The binder covered a patch of helices, loops and a short strand on an exonuclease domain-containing protein from Vibrionaceae. This surface mixed aromatic and aliphatic side chains with polar and charged ones.

Target sequence: MWATLDFEASGLSEQSYPIEVGYSLPDGTGNSLLINPLTASDVWQYWDDYAEQEIHQISRQILQQDGMQVVEVCQHLNAVLGQYEQVFCDSQWDLFWLGRLYHAAHMRPSFTLTEVGMWLLRENGIERSHFQQTLANLGPSKHRAEWDAKQIRQAIDQLTR

The starting design was a helical minibinder of 63 residues: MLEKVSDEKLLKMSDEELMELFKKIVEDPEGFEDLNTQIGWLAIDVDDKTLEKFMKAMFKALQ

Backbone model:
Amino acid sequence: MWATLDFEASGLSEQSYPIEVGYSLPDGTGNSLLINPLTASDVWQYWDDYAEQEIHQISRQILQQDGMQVVEVCQHLNAVLGQYEQVFCDSQWDLFWLGRLYHAAHMRPSFTLTEVGMWLLRENGIERSHFQQTLANLGPSKHRAEWDAKQIRQAIDQLTR
Amino acid sequence: MLEKVSDEKLLKMSDEELMELFKKIVEDPEGFEDLNTQIGWLAIDVDDKTLEKFMKAMFKALQ
Repeated sequence: MWATLDFEASGLSEQSYPIEVGYSLPDGTGNSLLINPLTASDVWQYWDDYAEQEIHQISRQILQQDGMQVVEVCQHLNAVLGQYEQVFCDSQWDLFWLGRLYHAAHMRPSFTLTEVGMWLLRENGIERSHFQQTLANLGPSKHRAEWDAKQIRQAIDQLTR
Repeated sequence: MLEKVSDEKLLKMSDEELMELFKKIVEDPEGFEDLNTQIGWLAIDVDDKTLEKFMKAMFKALQ
């Protein structure tokens, strides 16, 4: 069986870092975790005001007040996601942010994160444009990680019936 | 797997060599297993400067 994962990030730059991670599981459950950048590294400084204002609506103050320590986030993800053969994401950016997260925690992922577009094409003959259209037909992104991870799961389920 | 590269070789690669490696990995669906293995190694075995070198190369390959 497989799960899905999505990140929200401080922006889209080589200096960006994850601020929220969410997942969806085969039993229909999921969760999301805010990530406190102060528990990571001094280099976690990049912040895109447009992303905050127009995309994710998550302030740095909320991350510092309510965010989990990076070690706790990674421990949780390993405990939950390590039991699945595959974890899918819809962007190579999620691989990038996974790397920054786990390095900051000094941990290794216990799961494999796979960008689903390449997997769907190879294993099912499903083109990326068809996946993107299916995802778009489910509705606009809420830019909250658990919600988006559930939409990714629904799109995969529709395409692989 | 696209290619198995030793940890020692990865640390010595130039930025351009790393970018080309990551492009090959991204283009090969089986390459994600290699990338996840290298992320795990990078998370534990390298300092911040080396990590930033690898992350920069990965970012450029994703463009």

Nothing was measured at the bench; all structures and effects on binding were computed. The starting design, which had no reliable placement on the target, served as the first lead, and each round mutated the current lead.

## Round 1: M55S

M55S, in binder helix 4, was predicted to underperform the current lead. Serine replaced a long nonpolar side chain with a small polar one, but neither version docked reliably, so no contact explained the loss.

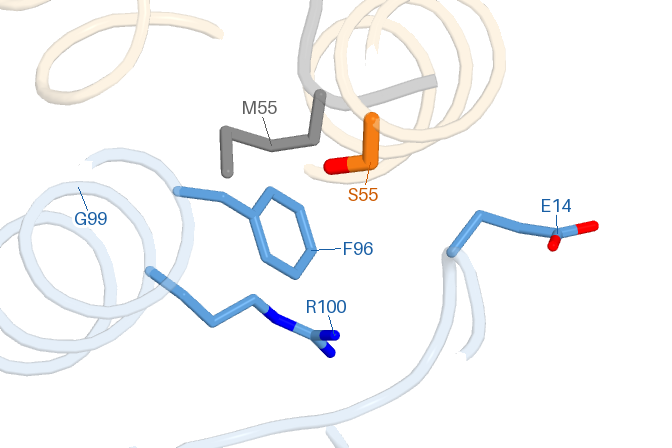
M55S is shown with the old side chain in gray, the new one in orange, and target E14, F96, G99 and R100 in blue. Here and below, any dashes link polar atoms that lie close in one sampled model; a bond that most other predictions lack is treated as absent in the text.

## Round 2: I39D

In the computational screen, I39D left predicted binding about unchanged. The aspartate in helix 3 only grazed target R108, apparently gaining little from the opposite charge, and was not kept.

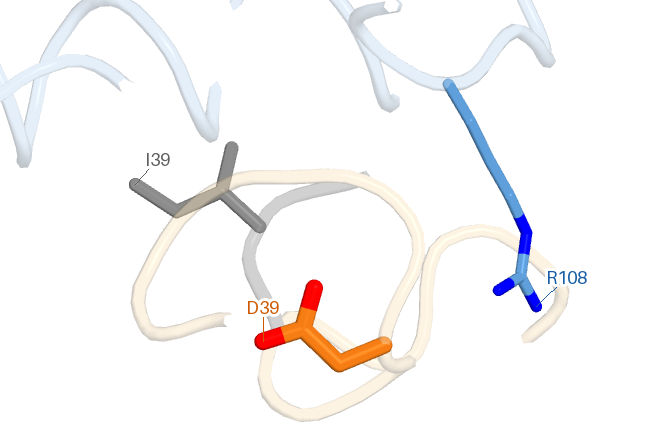
I39D beside target R108, with the old binder laid onto the new pose.

## Round 3: M55W

Against the current lead, the M55W variant lost on predicted affinity. Its placement remained uncertain. With both a smaller and a bulkier replacement faring worse, methionine's intermediate size and flexibility may have suited the position.

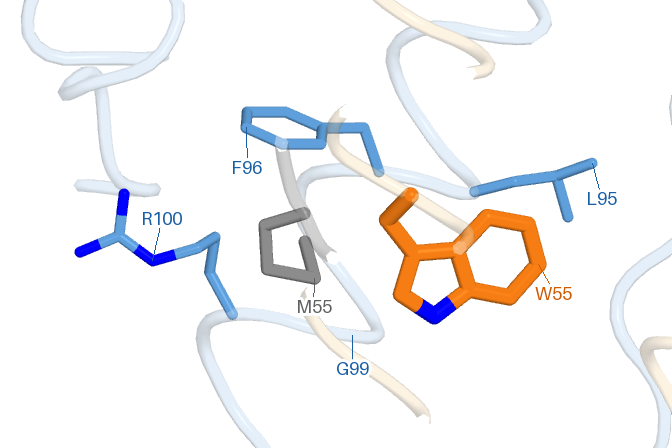
M55W with target L95, F96, G99 and R100.

## Round 4: A43G

A43G was predicted to roughly match the current lead. Removing the methyl group in helix 3 left a glycine in marginal contact with target R108. Alanine was retained.

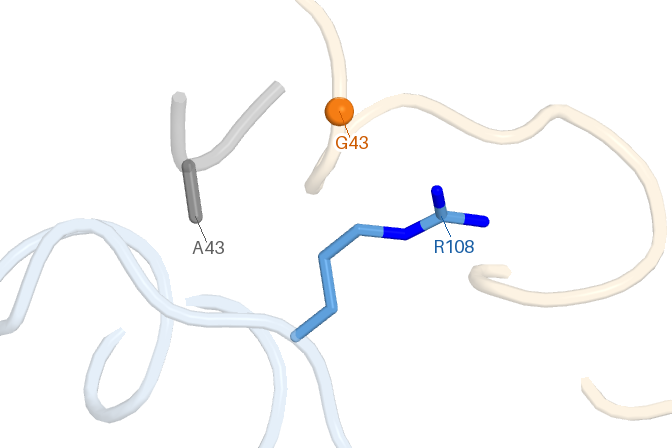
A43G beside target R108, with the old binder superimposed on the new pose.

## Round 5: V46H

V46H was predicted to weaken binding. It put a larger, polar ring in a binder loop, but without a dependable pose the cause could not be traced.

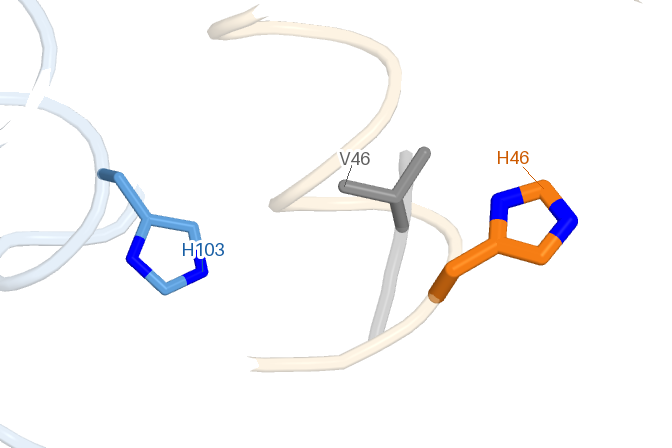
V46H with target H103.

## Round 6: E27F and F59R

The variant carrying E27F and F59R lost to the current lead on modelled affinity. Helix 2 traded a charge for an aromatic ring, and helix 4 did the reverse. No clear pose emerged, and neither mutation could be blamed alone.

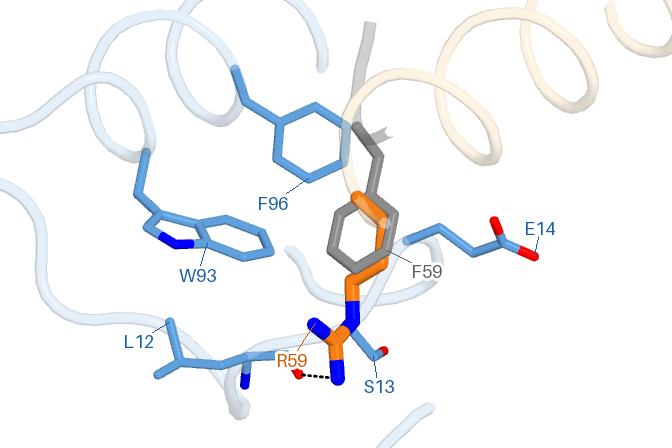
F59R with target L12, S13, E14, W93 and F96.

## Round 7: E30Q

E30Q stood about level with the current lead in the predictions and was set aside. The neutral amide in helix 3 just brushed target R122, probably too lightly to matter.

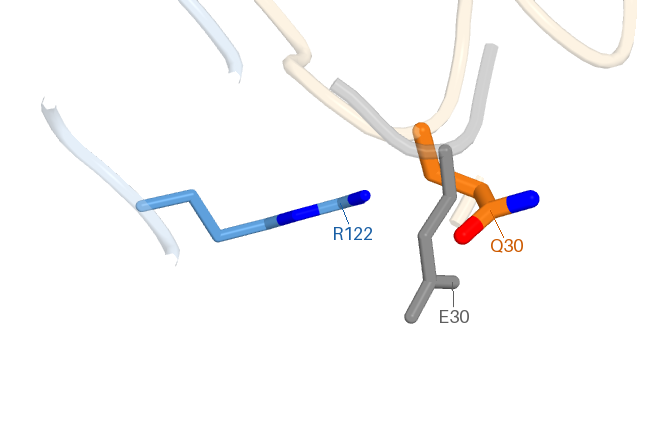
E30Q with target R122.

## Round 8: F32Y and I44E

Together, F32Y and I44E were predicted to weaken binding. Both made helix 3 more polar, adding a hydroxyl and a negative charge, but the uncertain placement offered no explanation.

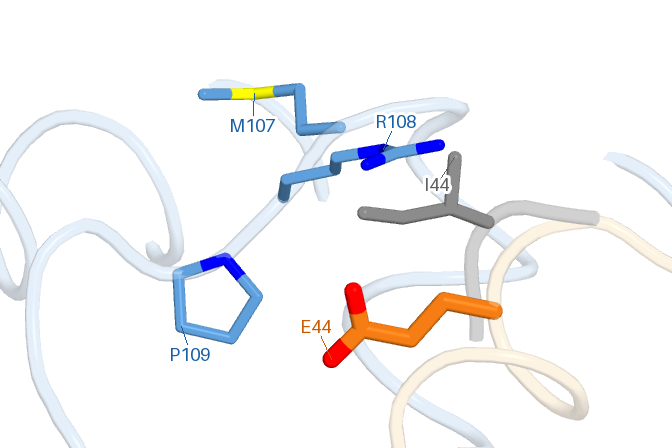
I44E with target M107, R108 and P109, the old binder laid onto the new pose.

## Round 9: I39T and L62H

Against the current lead, the variant with I39T and L62H lost on computed affinity. Aliphatic side chains in helices 3 and 4 became polar. Poorer hydrophobic packing was a possible cause, though no trustworthy pose supported it.

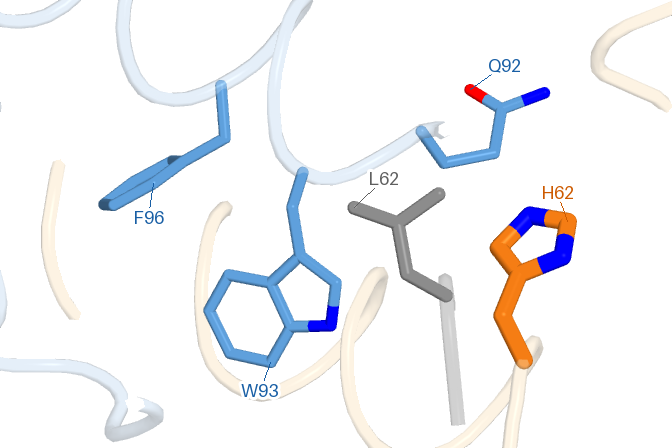
L62H with target Q92, W93 and F96.

## Round 10: L51F

L51F was predicted to outperform the current lead by a wide margin. The binder now took a well-defined position, with F51 of helix 4 resting against target G99 and H103. Because glycine has no side chain, it can leave a hollow on a helix, which the broad ring plausibly covered better than leucine. This variant became the current lead.

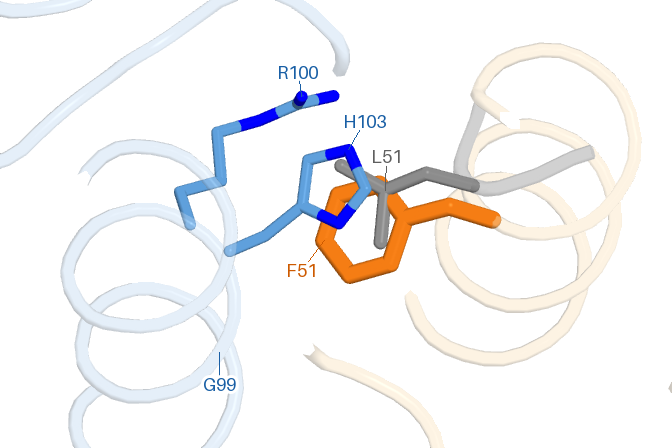
L51F with target G99, R100 and H103.

## Round 11: E30D and F51L

In the screen, E30D with F51L was predicted to weaken binding. Binder D30 turned a glancing contact with target R122 into a salt bridge, while L51 still met target H103 but no longer reached G99. Target H103 also lost its hydrogen bond from binder D48 and gained one to the backbone of binder V46. Given round 10, loss of the ring was the likelier cause, and F51 stayed.

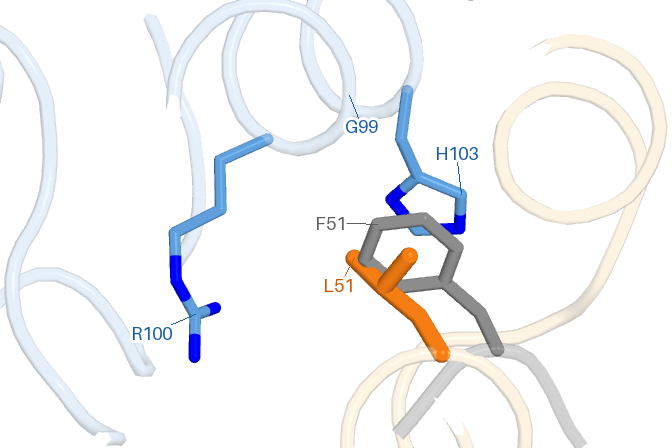
F51L with target G99, R100 and H103.

## Round 12: M58Q

The M58Q variant lost to the current lead on predicted affinity. In helix 4, glutamine lay against target F96 as methionine had. Elsewhere, binder P29 parted from target R122 and binder F32 from target L95, suggesting that the cost came from a shift in how the binder sat.

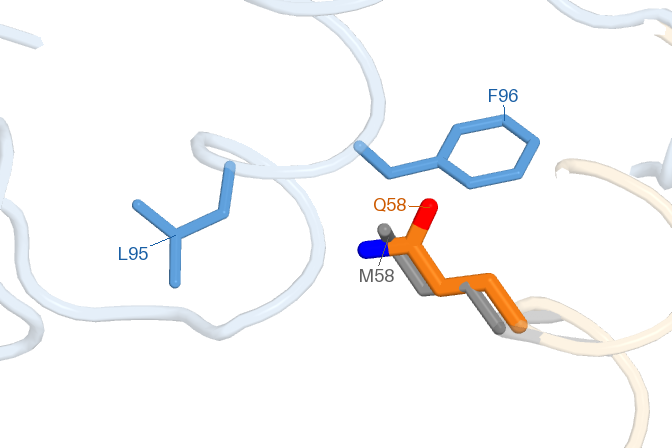
M58Q with target L95 and F96.

## Round 13: N36Q and F51T

N36Q with F51T was predicted to fall far below the current lead, and the defined pose disappeared. In helix 3, N36 had nestled against target T112 and L113 and hydrogen-bonded to the L113 backbone. Glutamine's extra methylene may have spoiled that geometry, and threonine was probably too small to cover target G99 and H103. The two effects could not be separated.

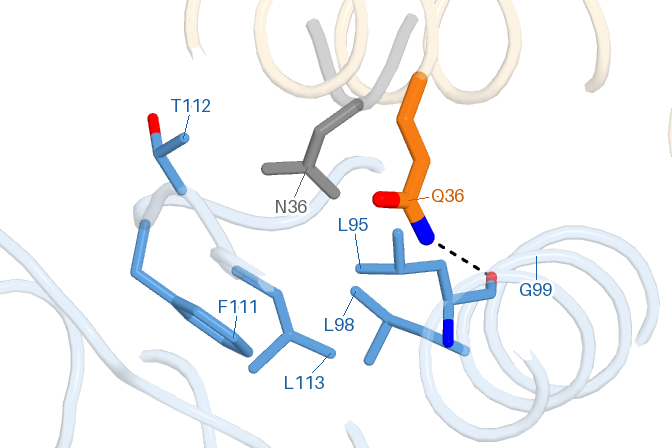
N36Q with target L95, L98, G99, F111, T112 and L113.

## Round 14: F59R

F59R alone was predicted to weaken binding greatly. The phenylalanine in helix 4 had pressed against target S13, E14 and W93, whereas the arginine variant could not be placed reliably. Despite the acidic E14 nearby, this site appeared to prefer a nonpolar ring to a positive charge.

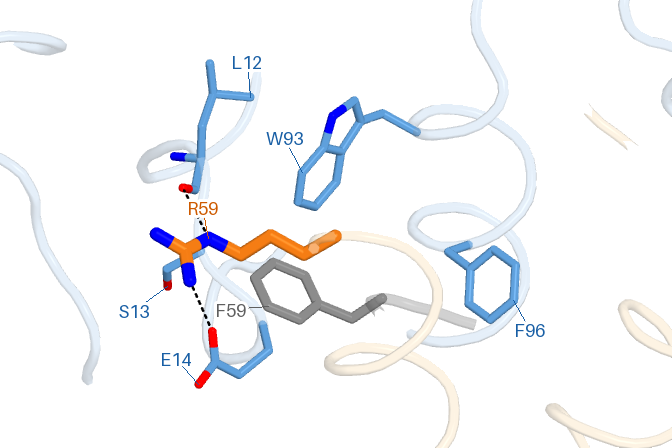
F59R with target L12, S13, E14, W93 and F96.

## Round 15: E52R

Against the current lead, the E52R variant lost heavily on modelled affinity. E52 in helix 4 had formed a salt bridge with target R100. Reversing the charge presumably turned attraction into repulsion, and the binder no longer docked convincingly.

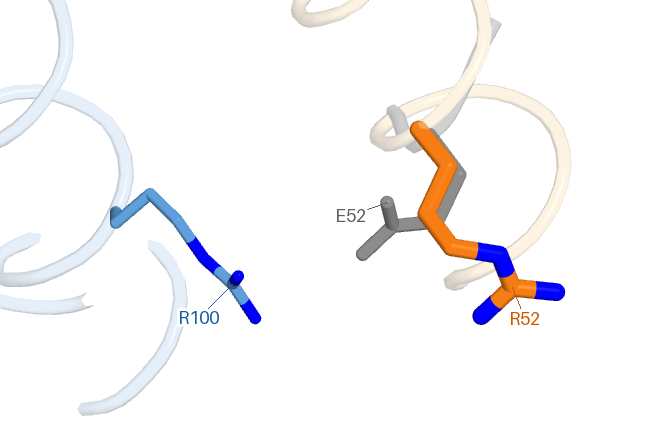
E52R with target R100.

## Round 16: V26L

V26L was predicted to outperform the current lead substantially. Valine in helix 2 had only skimmed target Q92 and M118. Leucine, one carbon longer, packed against Q92, and a backbone hydrogen bond also linked the two residues. Binder I39 gained contact with target P109, so the extra reach may have improved the seating more widely. This variant, carrying V26L and L51F, became the current lead.

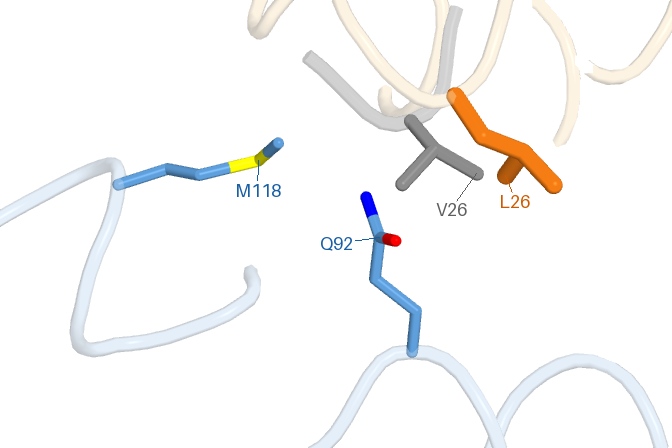
V26L with target Q92 and M118.

## Round 17: G40K and M58Q

G40K with M58Q was predicted to strengthen binding. In helix 3, lysine lay along target R108 and P109, which glycine had scarcely reached, while Q58 kept the contact with target F96. Binder E30 and F32 gained packing against target R122, as did binder I39 against target L98. In exchange, binder P29 left target M118, and binder F32 left target Q92 and L95.

Lysine's long hydrocarbon stem could have supplied useful surface despite the neighboring positive charge. Round 12 made G40K the likelier contributor, but it was never tried alone, and M58Q might have behaved differently alongside V26L. Both mutations were kept.

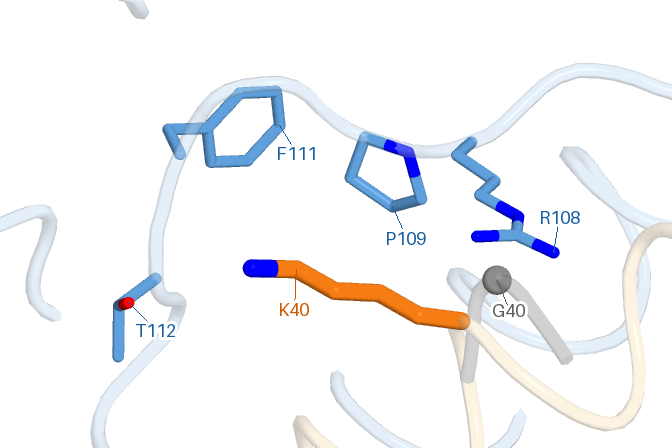
G40K with target R108, P109, F111 and T112.

## What the target wanted

The best design carried V26L, G40K, L51F and M58Q. It had a confidently modelled interface and was predicted to bind far better than the starting design.

Final sequence: MLEKVSDEKLLKMSDEELMELFKKILEDPEGFEDLNTQIKWLAIDVDDKTFEKFMKAQFKALQ

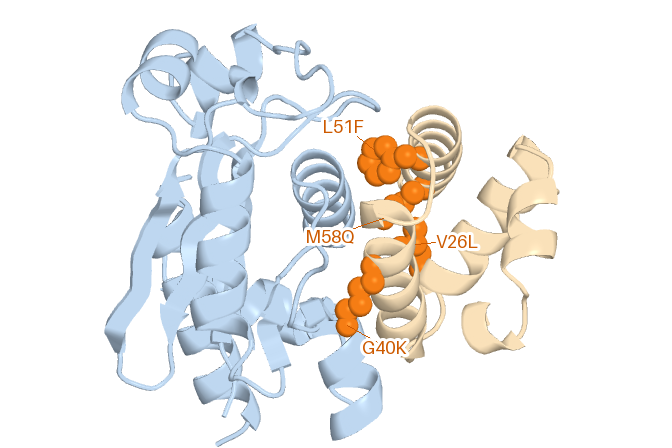
The whole final complex, with the target in pale blue, the binder in pale orange and the side chains that differ from the start as orange spheres.

On binder helix 4, the predictions favored two aromatic rings and an acid: F51 over target G99, R100 and H103, F59 against target S13, E14, W93 and F96, and E52 paired with target R100. Binder M55, Q58 and L62 also gathered around target F96.

On helices 2 and 3, they favored side chains with enough reach to pack: leucine at 26 against target Q92 and, less certainly, lysine at 40 against target R108 and P109. The final model also placed binder N36 at the backbone of target L113, binder I39 against target L95 and L98, and binder E33 and D45 in salt bridges with target R122 and R108, respectively, although no round isolated the worth of these contacts.

The predictions argued against arginine at binder position 52 or 59, serine or tryptophan at 55, histidine at 46, and smaller replacements for the ring at 51. Changes that left only a glancing contact with a target arginine brought no predicted gain.